The binder covers a mixed patch on a Bacillales protein annotated as a group-specific protein, of which the sequence here may be a single domain. The patch consists of a helical face bearing aromatic rings and glutamates, a strand running into a short loop, and a second loop with an acidic tip.

Target sequence: MFTVDNYIGSVKTNLEKQSDLLVSNLKRIFAYNFSTDIELLDFSAFIEPTRFELSIRMFSMDKEANEVFYGGNDTTVFAGSEEILPEIEYHQLNDGQLDDFFEFYEQNEETLFPQEQKVFTDWFSQCWKKAGGASLNLPSYFVFHDDYKSYDLNNNEWIDDEEKWS

Starting binder, an 87-residue minibinder: MSVKDLEYAGLKVFYKDGKIWVQFFDAESEDLELVEEKSFDDIESAKEYLKNLLSDPRDLFEAELFARRAKRNGRPYTAQSPIKLKR

Backbone model:
């Protein structure tokens, strides 16, 4: 029997298994020599909800919503983007359970989807803080790919993208 | 090029002007060229269209989920990985 609490608990448990890897990757990235053209960092979550797959990529951005690239000769300067969490599985199902699970998810989606997003966001924010993100002094956001809202990691609040690019 | 010429495509679903829009992109092109775009008055019509194009039941369920979410949340939903089309 599928329940909301069991599913959300499973997602939390699977994400927690990846926390040390994520924190380690973030610590490494926070030590980069960021190009002075970079004005903010976007951490984008890419989710395949029917395969329970999550990956996260960091994009270095300017205030005009352009990815910043470095074309100079100093190989120590970072710009562009980098994968910070390779694809992980945040829930497991046997193939024989797929139809029943998709029906369960469909019936409960209005409850499940907000809780899922909160779990991902809270988990990422905790890891980002543990890795020292607040000390970077660079505006930093967690965003679900293609969303119109971003989570401000420094201020712990959701904002509309209009505020991010101002 | 048409969607029937593709084995794999990018998929984007959004809600605009009271309609559900489904876009397929050439996943092999550098520009992610738009290959097909259709709009539907309701989720059921979009679902019938998608059943004729998608071979994997997981992808069909994902596309249907995107259609419901796009309508409810007012934002687009894009498949992370190329979607296998029926030949």
């Amino acid at each position: 029997m599928f329940t909301v609490d069991n599913y959300i608990g499973s997602v939390k448990t699977n994400l927690e298994k990846q926390s040390d890897l994520l924190v380690s990757n973030l610590k490494r990235i926070f030590a980069y020599n960021f190009s002075t053209d970079i004005e903010l960092l976007d951490f984008s979550a890419f989710i395949e909800p029917t395969r329970f797959e999550l990956s996260i990529r960091m994009f270095s951005m300017d205030k005009e919503a352009n990815e910043v690239f470095y074309g100079g000769n100093d190989t120590t300067v970072f710009a562009g983007s980098e994968e910070i969490l390779p694809e992980i599985e945040y829930h497991q199902l046997n193939d024989g359970q797929l139809d029943d699970f998709f029906e369960f998810y469909e019936q409960n989606e209005e409850t499940l989807f907000p809780q899922e997003q909160k779990v991902f966001t809270d988990w990422f924010s905790q890891c980002w803080k543990k890795a020292g993100g607040a000390s970077l002094n660079l505006p930093s956001y967690f965003v679900f790919h293609d969303d119109y809202k971003s989570y401000d990691l420094n201020n712990n609040e959701w904002i509309d993208d209009e505020e991010k690019w101002s | 090029m048409s969607v029937k010429d593709l084995e794999y495509a990018g998929l984007k679903v959004f809600y605009k002007d009271g309609k559900i829009w489904v876009q397929f992109f050439d996943a092999e092109s550098e520009d992610l060229e738009l290959v097909e775009e259709k709009s539907f008055d309701d989720i059921e019509s979009a679902k019938e269209y998608l059943k004729n194009l998608l071979s994997d039941p997981r992808d069909l369920f994902e596309a249907e989920l995107f259609a419901r979410r796009a309508k409810r949340n007012g934002r687009p939903y894009t498949a992370q990985s190329p979607i296998k089309l029926k030949r």

The binder's second helix lies against the target's P49–R51 loop and its helical face, from L98 to F113. The binder loop that follows reaches target residues H145–Y148, F46 and E48. All structures and binding effects described here come from computation, not experiment.

## Variant 1: R58M

R58M seems to enhance predicted affinity. In the binder's second helix, R58 lies against the target's R51, L98 and F102, whereas methionine rests on T50 and F102. An uncharged, greasy side chain plausibly suits a site between hydrophobic residues and another arginine. Elsewhere, binder F66 gains contact with target P49, while salt bridges from binder D56 to target R51 and binder R68 to target E109 disappear. The edit is carried forward.

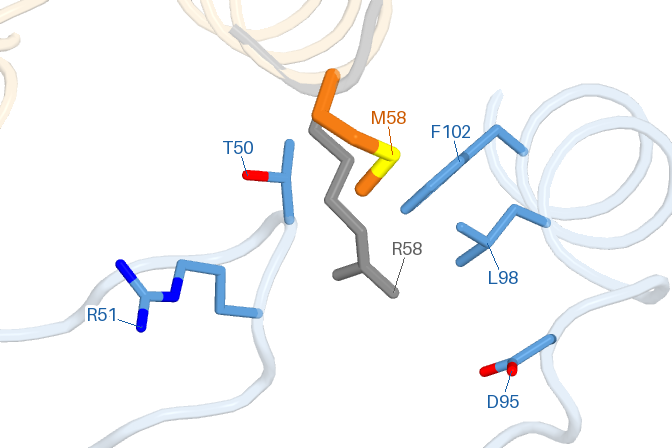
R58M beside target T50, R51, L98 and F102, with the old side chain gray, the new one orange and target residues blue. The close-ups each come from a single predicted structure, whose polar contacts are dashed; the description keeps to bonds found in a majority of the models.

## Variant 2: L65R

The modelled grip of the L65R variant loosens sharply. Binder L65 sits mid-helix against the target's P49, Y105 and E109. With arginine, no reliable bound arrangement emerges. Although E109 offers an opposite charge, the proline and tyrosine probably need a compact hydrophobic partner. Leucine stays.

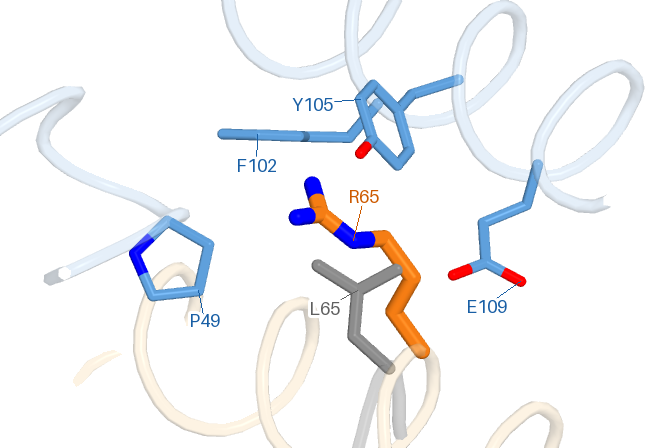
L65R laid onto the earlier design's pose, with target P49, F102, Y105 and E109.

## Variant 3: R68S

For R68S, the computed verdict is strongly destabilizing for binding. From the same binder helix, R68 lies along target E106 and forms a salt bridge with it. The variant cannot be placed with confidence, likely because serine has neither the reach nor the charge to engage that glutamate. The edit is dropped.

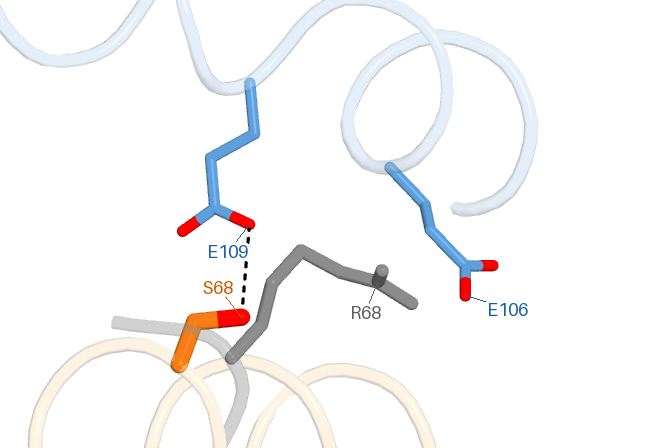
R68S with target E106 and E109.

## Variant 4: R72L

R72L appears to diminish predicted affinity greatly. Binder R72, late in the helix, pairs with target E109 and leans on E110. The leucine variant's position on the target is uncertain, but a hydrocarbon side chain cannot replace an ion pair, which may explain the loss. Arginine is retained.

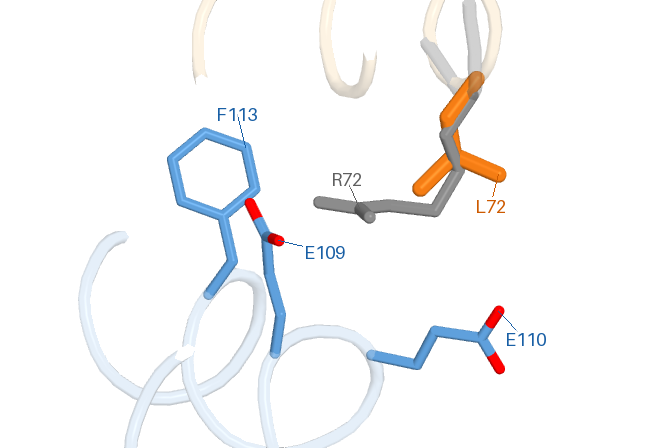
R72L with target E109, E110 and F113.

## Variant 5: R69M and N73Y

With R69M and N73Y together, the predicted hold on the target weakens greatly. In the binder helix, R69 hydrogen-bonds to target Y105, pairs with E109 and rests against F113, which binder N73 only grazes. No dependable complex results. Methionine gives up arginine's polar chemistry and tyrosine adds bulk, but their effects cannot be separated. Neither is kept.

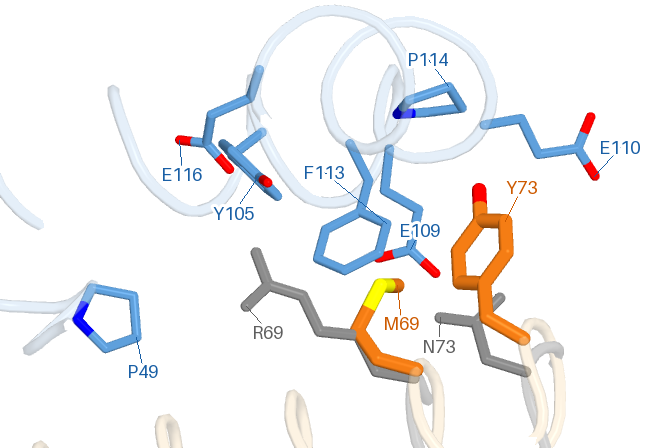
R69M and N73Y near target Y105, E109 and F113.

## Variant 6: R69K and Y77F

The pair R69K and Y77F is computed to be strongly destabilizing for binding. Both edits look conservative: lysine keeps the charge that binder R69 offers target E109, and phenylalanine keeps the ring that Y77, in the binder loop, sets against target F113. Yet the binding mode becomes uncertain. The loss of arginine's broad hydrogen-bonding head, of tyrosine's hydroxyl, or of both could be responsible. Both edits are discarded.

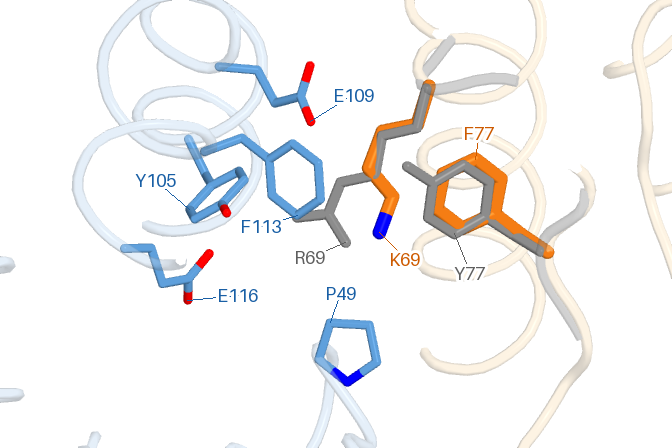
R69K and Y77F laid onto the earlier design's pose, near target Y105, E109 and F113.

## Variant 7: R75A

R75A seems to cut predicted affinity severely. From the binder loop, R75 hydrogen-bonds to the backbone of target H145, lies against D147 and Y148, and forms a salt bridge with D147. Alanine's methyl group can reproduce little of this, and the variant finds no convincing placement. R75 probably anchors this end of the interface, and it stays.

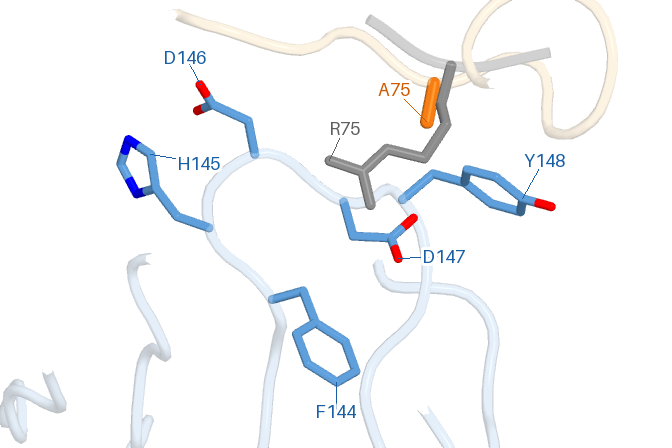
R75A beside target residues F144 through Y148.

## Variant 8: Y77L

The Y77L variant's grip is predicted to slacken a great deal. Binder Y77 rests on target F113, and with leucine the complex is no longer modelled reliably. Hydrophobicity alone seems insufficient, though this does not tell us whether the ring, the hydroxyl or both matter. Tyrosine remains.

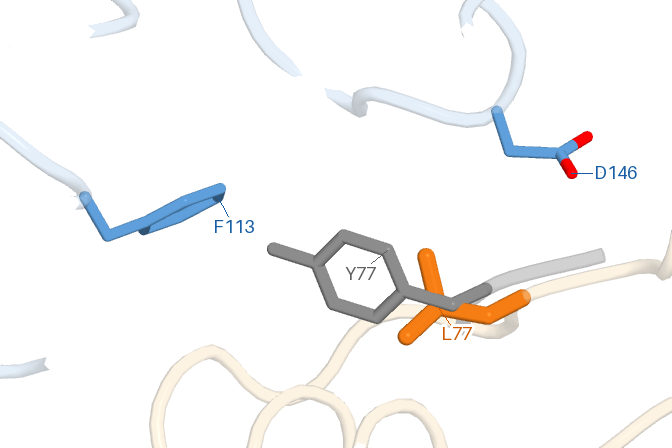
Y77L with target F113 and D146.

## Variant 9: N73H

N73H is judged destabilizing for binding in the model. At this position in the binder helix, asparagine only brushes target F113, while histidine presses against it. However, binder Y77 loses its own contact with F113, so the new ring may displace a better partner. Binder E64 also moves away from the like-charged target E106, evidently without compensating. The edit is set aside.

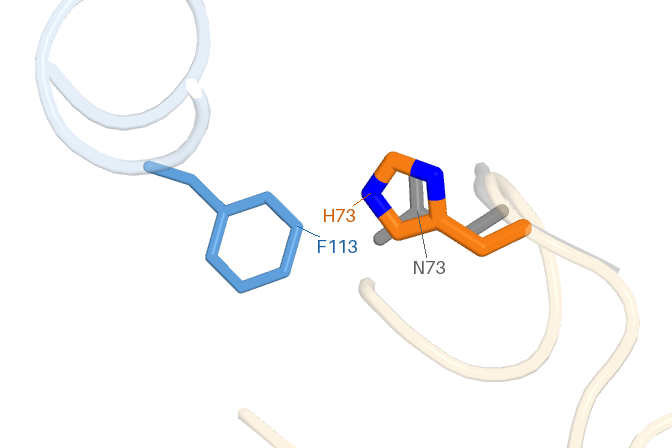
N73H with target F113.

## Variant 10: S81H

S81H appears to raise predicted affinity. In the binder loop, S81 hydrogen-bonds to target E48 through both backbone and side chain. Histidine hydrogen-bonds to E48 and R51 and lies against both. Its ring can donate and accept hydrogen bonds while remaining neutral, which plausibly suits a site flanked by opposite charges. The best design so far now carries R58M and S81H.

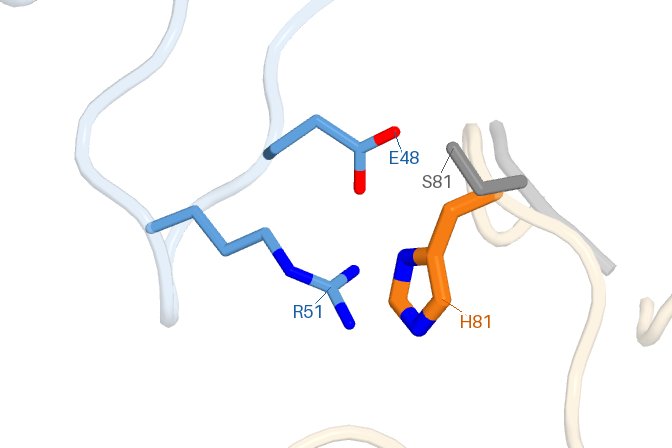
S81H with target E48 and R51.

## Variant 11: P76S

The computed grip of the P76S variant loosens markedly. P76, in the binder loop, sits against target D146 and Y148. Serine keeps the Y148 contact and hydrogen-bonds to the D146 backbone, but binder R75 loses its bond to the target H145 backbone. Along the helix, binder F61 and L65 lose contact with target E106 and E109 respectively, while binder R68 and R72 gain contacts with E109. Proline's rigidity may hold the loop in register, and it is kept.

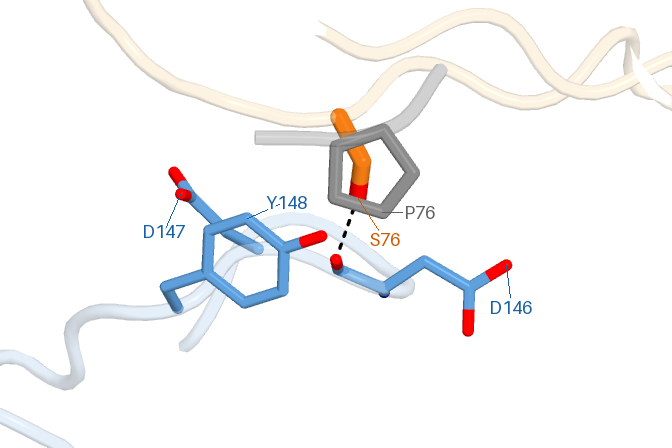
P76S with target D146, D147 and Y148.

## Variant 12: H81R

The prediction for H81R is a large destabilization of binding. Arginine in this binder loop position still touches target E48 and forms salt bridges with E53 and E87. But it gives up histidine's hydrogen bonds to E48 and R51 and puts a positive charge beside R51, probably costing more than the bridges return. The binder's helix contacts also shift, with F61 leaving target E106 and L65 leaving E109. Histidine stays.

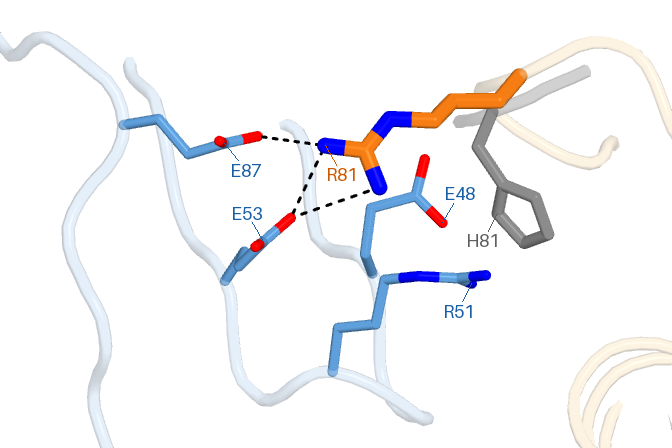
H81R with target E48, R51, E53 and E87.

## Variant 13: H81I

H81I seems to lower predicted affinity drastically, and no trustworthy pose emerges. Isoleucine's side chain cannot make the hydrogen bonds that binder H81 offers target E48 and R51. Taken with serine and arginine, this suggests that the site prefers a polar but uncharged partner. The edit is not adopted.

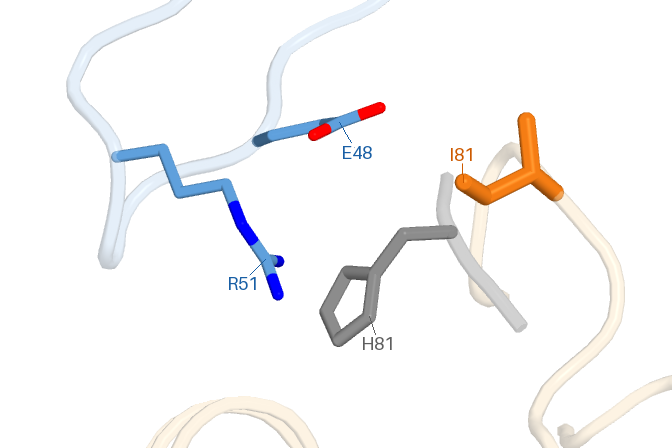
H81I with target E48 and R51.

## Variant 14: R69W

The R69W variant is expected to hold the target far more loosely. Binder R69 bonds to target Y105, pairs with E109 and lies against E109 and F113. Tryptophan might seem suited to those aromatic neighbours, but it is bulky and uncharged, and the variant has no well-defined placement. This edit isolates position 69 and suggests that arginine's combination of shape, charge and hydrogen bonding matters. R69 remains.

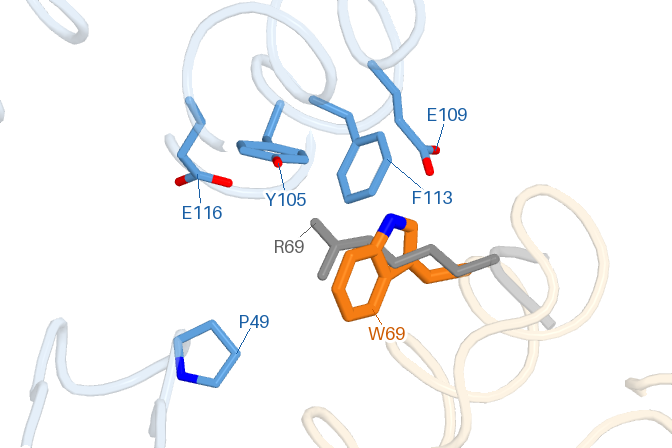
R69W near target P49, Y105, E109 and F113.

## Variant 15: F66W

F66W comes out as strongly destabilizing for computed binding. From the binder helix, F66 rests on target P49, and tryptophan leaves the docking uncertain. The larger ring system may crowd the interface or the binder's own fold, but the contacts do not establish why. Phenylalanine is retained.

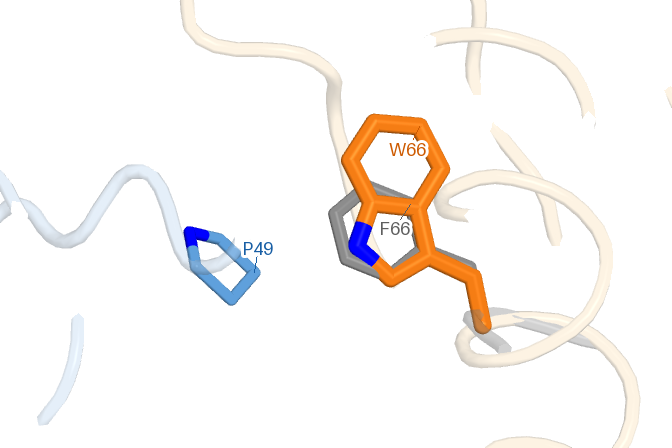
F66W with target P49.

## Variant 16: R72L

R72L, now made with H81 present, seems to diminish predicted affinity, though less severely than before. Leucine forfeits binder R72's salt bridge to target E109 and scarcely reaches E110. Binder R68 picks up a bridge to E109 and M58 touches target L98, while binder F61 and L65 lose their glutamate contacts. Both backgrounds point to a preference for positive charge here, so arginine stays.

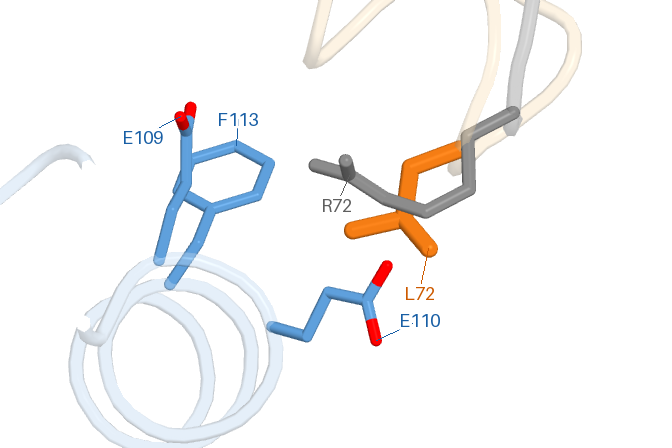
R72L with target E109, E110 and F113.

## Variant 17: K12Y and M58L

With K12Y and M58L, the predicted grip tightens. Position 12, in the binder's first strand, only skims target D146 as either lysine or tyrosine. In the helix, L58 keeps methionine's contact with target F102 but not with T50, and binder P76 loses contact with target D146. These contacts do not explain the gain, and neither edit can be credited alone. Both are carried forward.

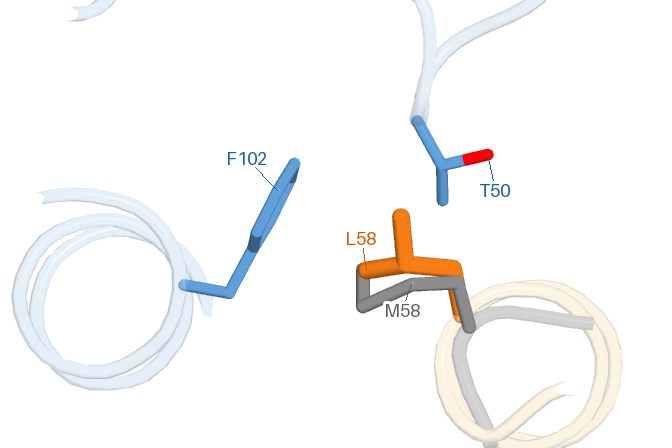
M58L with target T50 and F102.

## Variant 18: E62L

For E62L, the modelled verdict is stabilizing for binding. In the binder helix, E62 lies on target P49 and T50 and hydrogen-bonds to T50, but its negative charge sits near target E48. Leucine keeps the packing and sheds both the hydrogen bond and the charge. Relief from repulsion, with a greasier surface against the proline, probably outweighs the lost bond. The edit is kept.

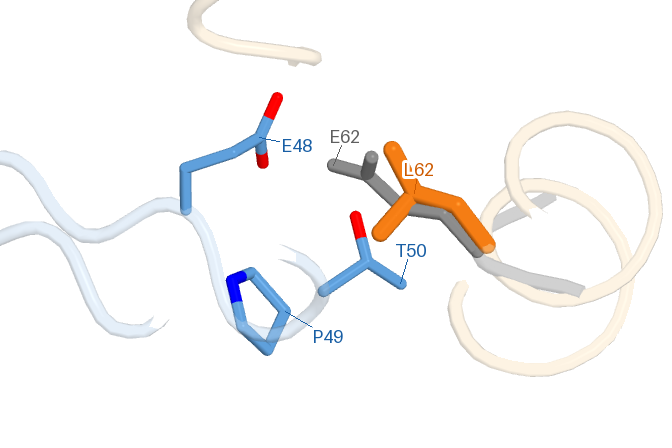
E62L with target E48, P49 and T50.

## What this target wants

The best design overall carries K12Y, R58L, E62L and S81H. It is predicted to bind far better than the start, with a confidently modelled interface.

Final binder: MSVKDLEYAGLYVFYKDGKIWVQFFDAESEDLELVEEKSFDDIESAKEYLKNLLSDPLDLFLAELFARRAKRNGRPYTAQHPIKLKR

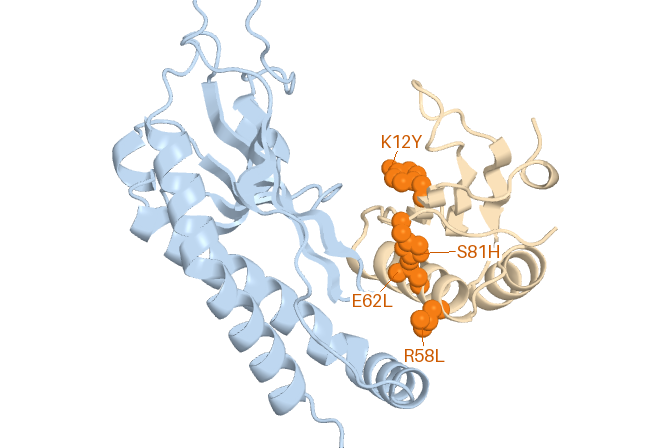
The whole final complex, with the target pale blue, the binder pale orange and side chains that differ from the start as orange spheres.

Around the target's P49, T50, F102 and Y105, the predictions favor hydrophobic side chains: leucine at binder positions 58, 62 and 65, and phenylalanine at 66. Binder F61 also packs here, though it is never varied. Charge fares less well at 58, 62 and 65, as does extra bulk at 66.

Facing the target's acidic residues, the predictions favor arginine: binder R68 for E106, R69 and R72 for E109, and R75 for D147 and the H145 backbone. In the binder loop, they favor a rigid P76 against target Y148, Y77 against F113 without a competing ring at 73, and histidine at 81 between target E48 and R51.

The predictions argue against trading those arginines for small or hydrophobic residues, putting a purely greasy side chain at 81, or placing like charges beside target E48 or R51. A new contact is of little use if it displaces a better one.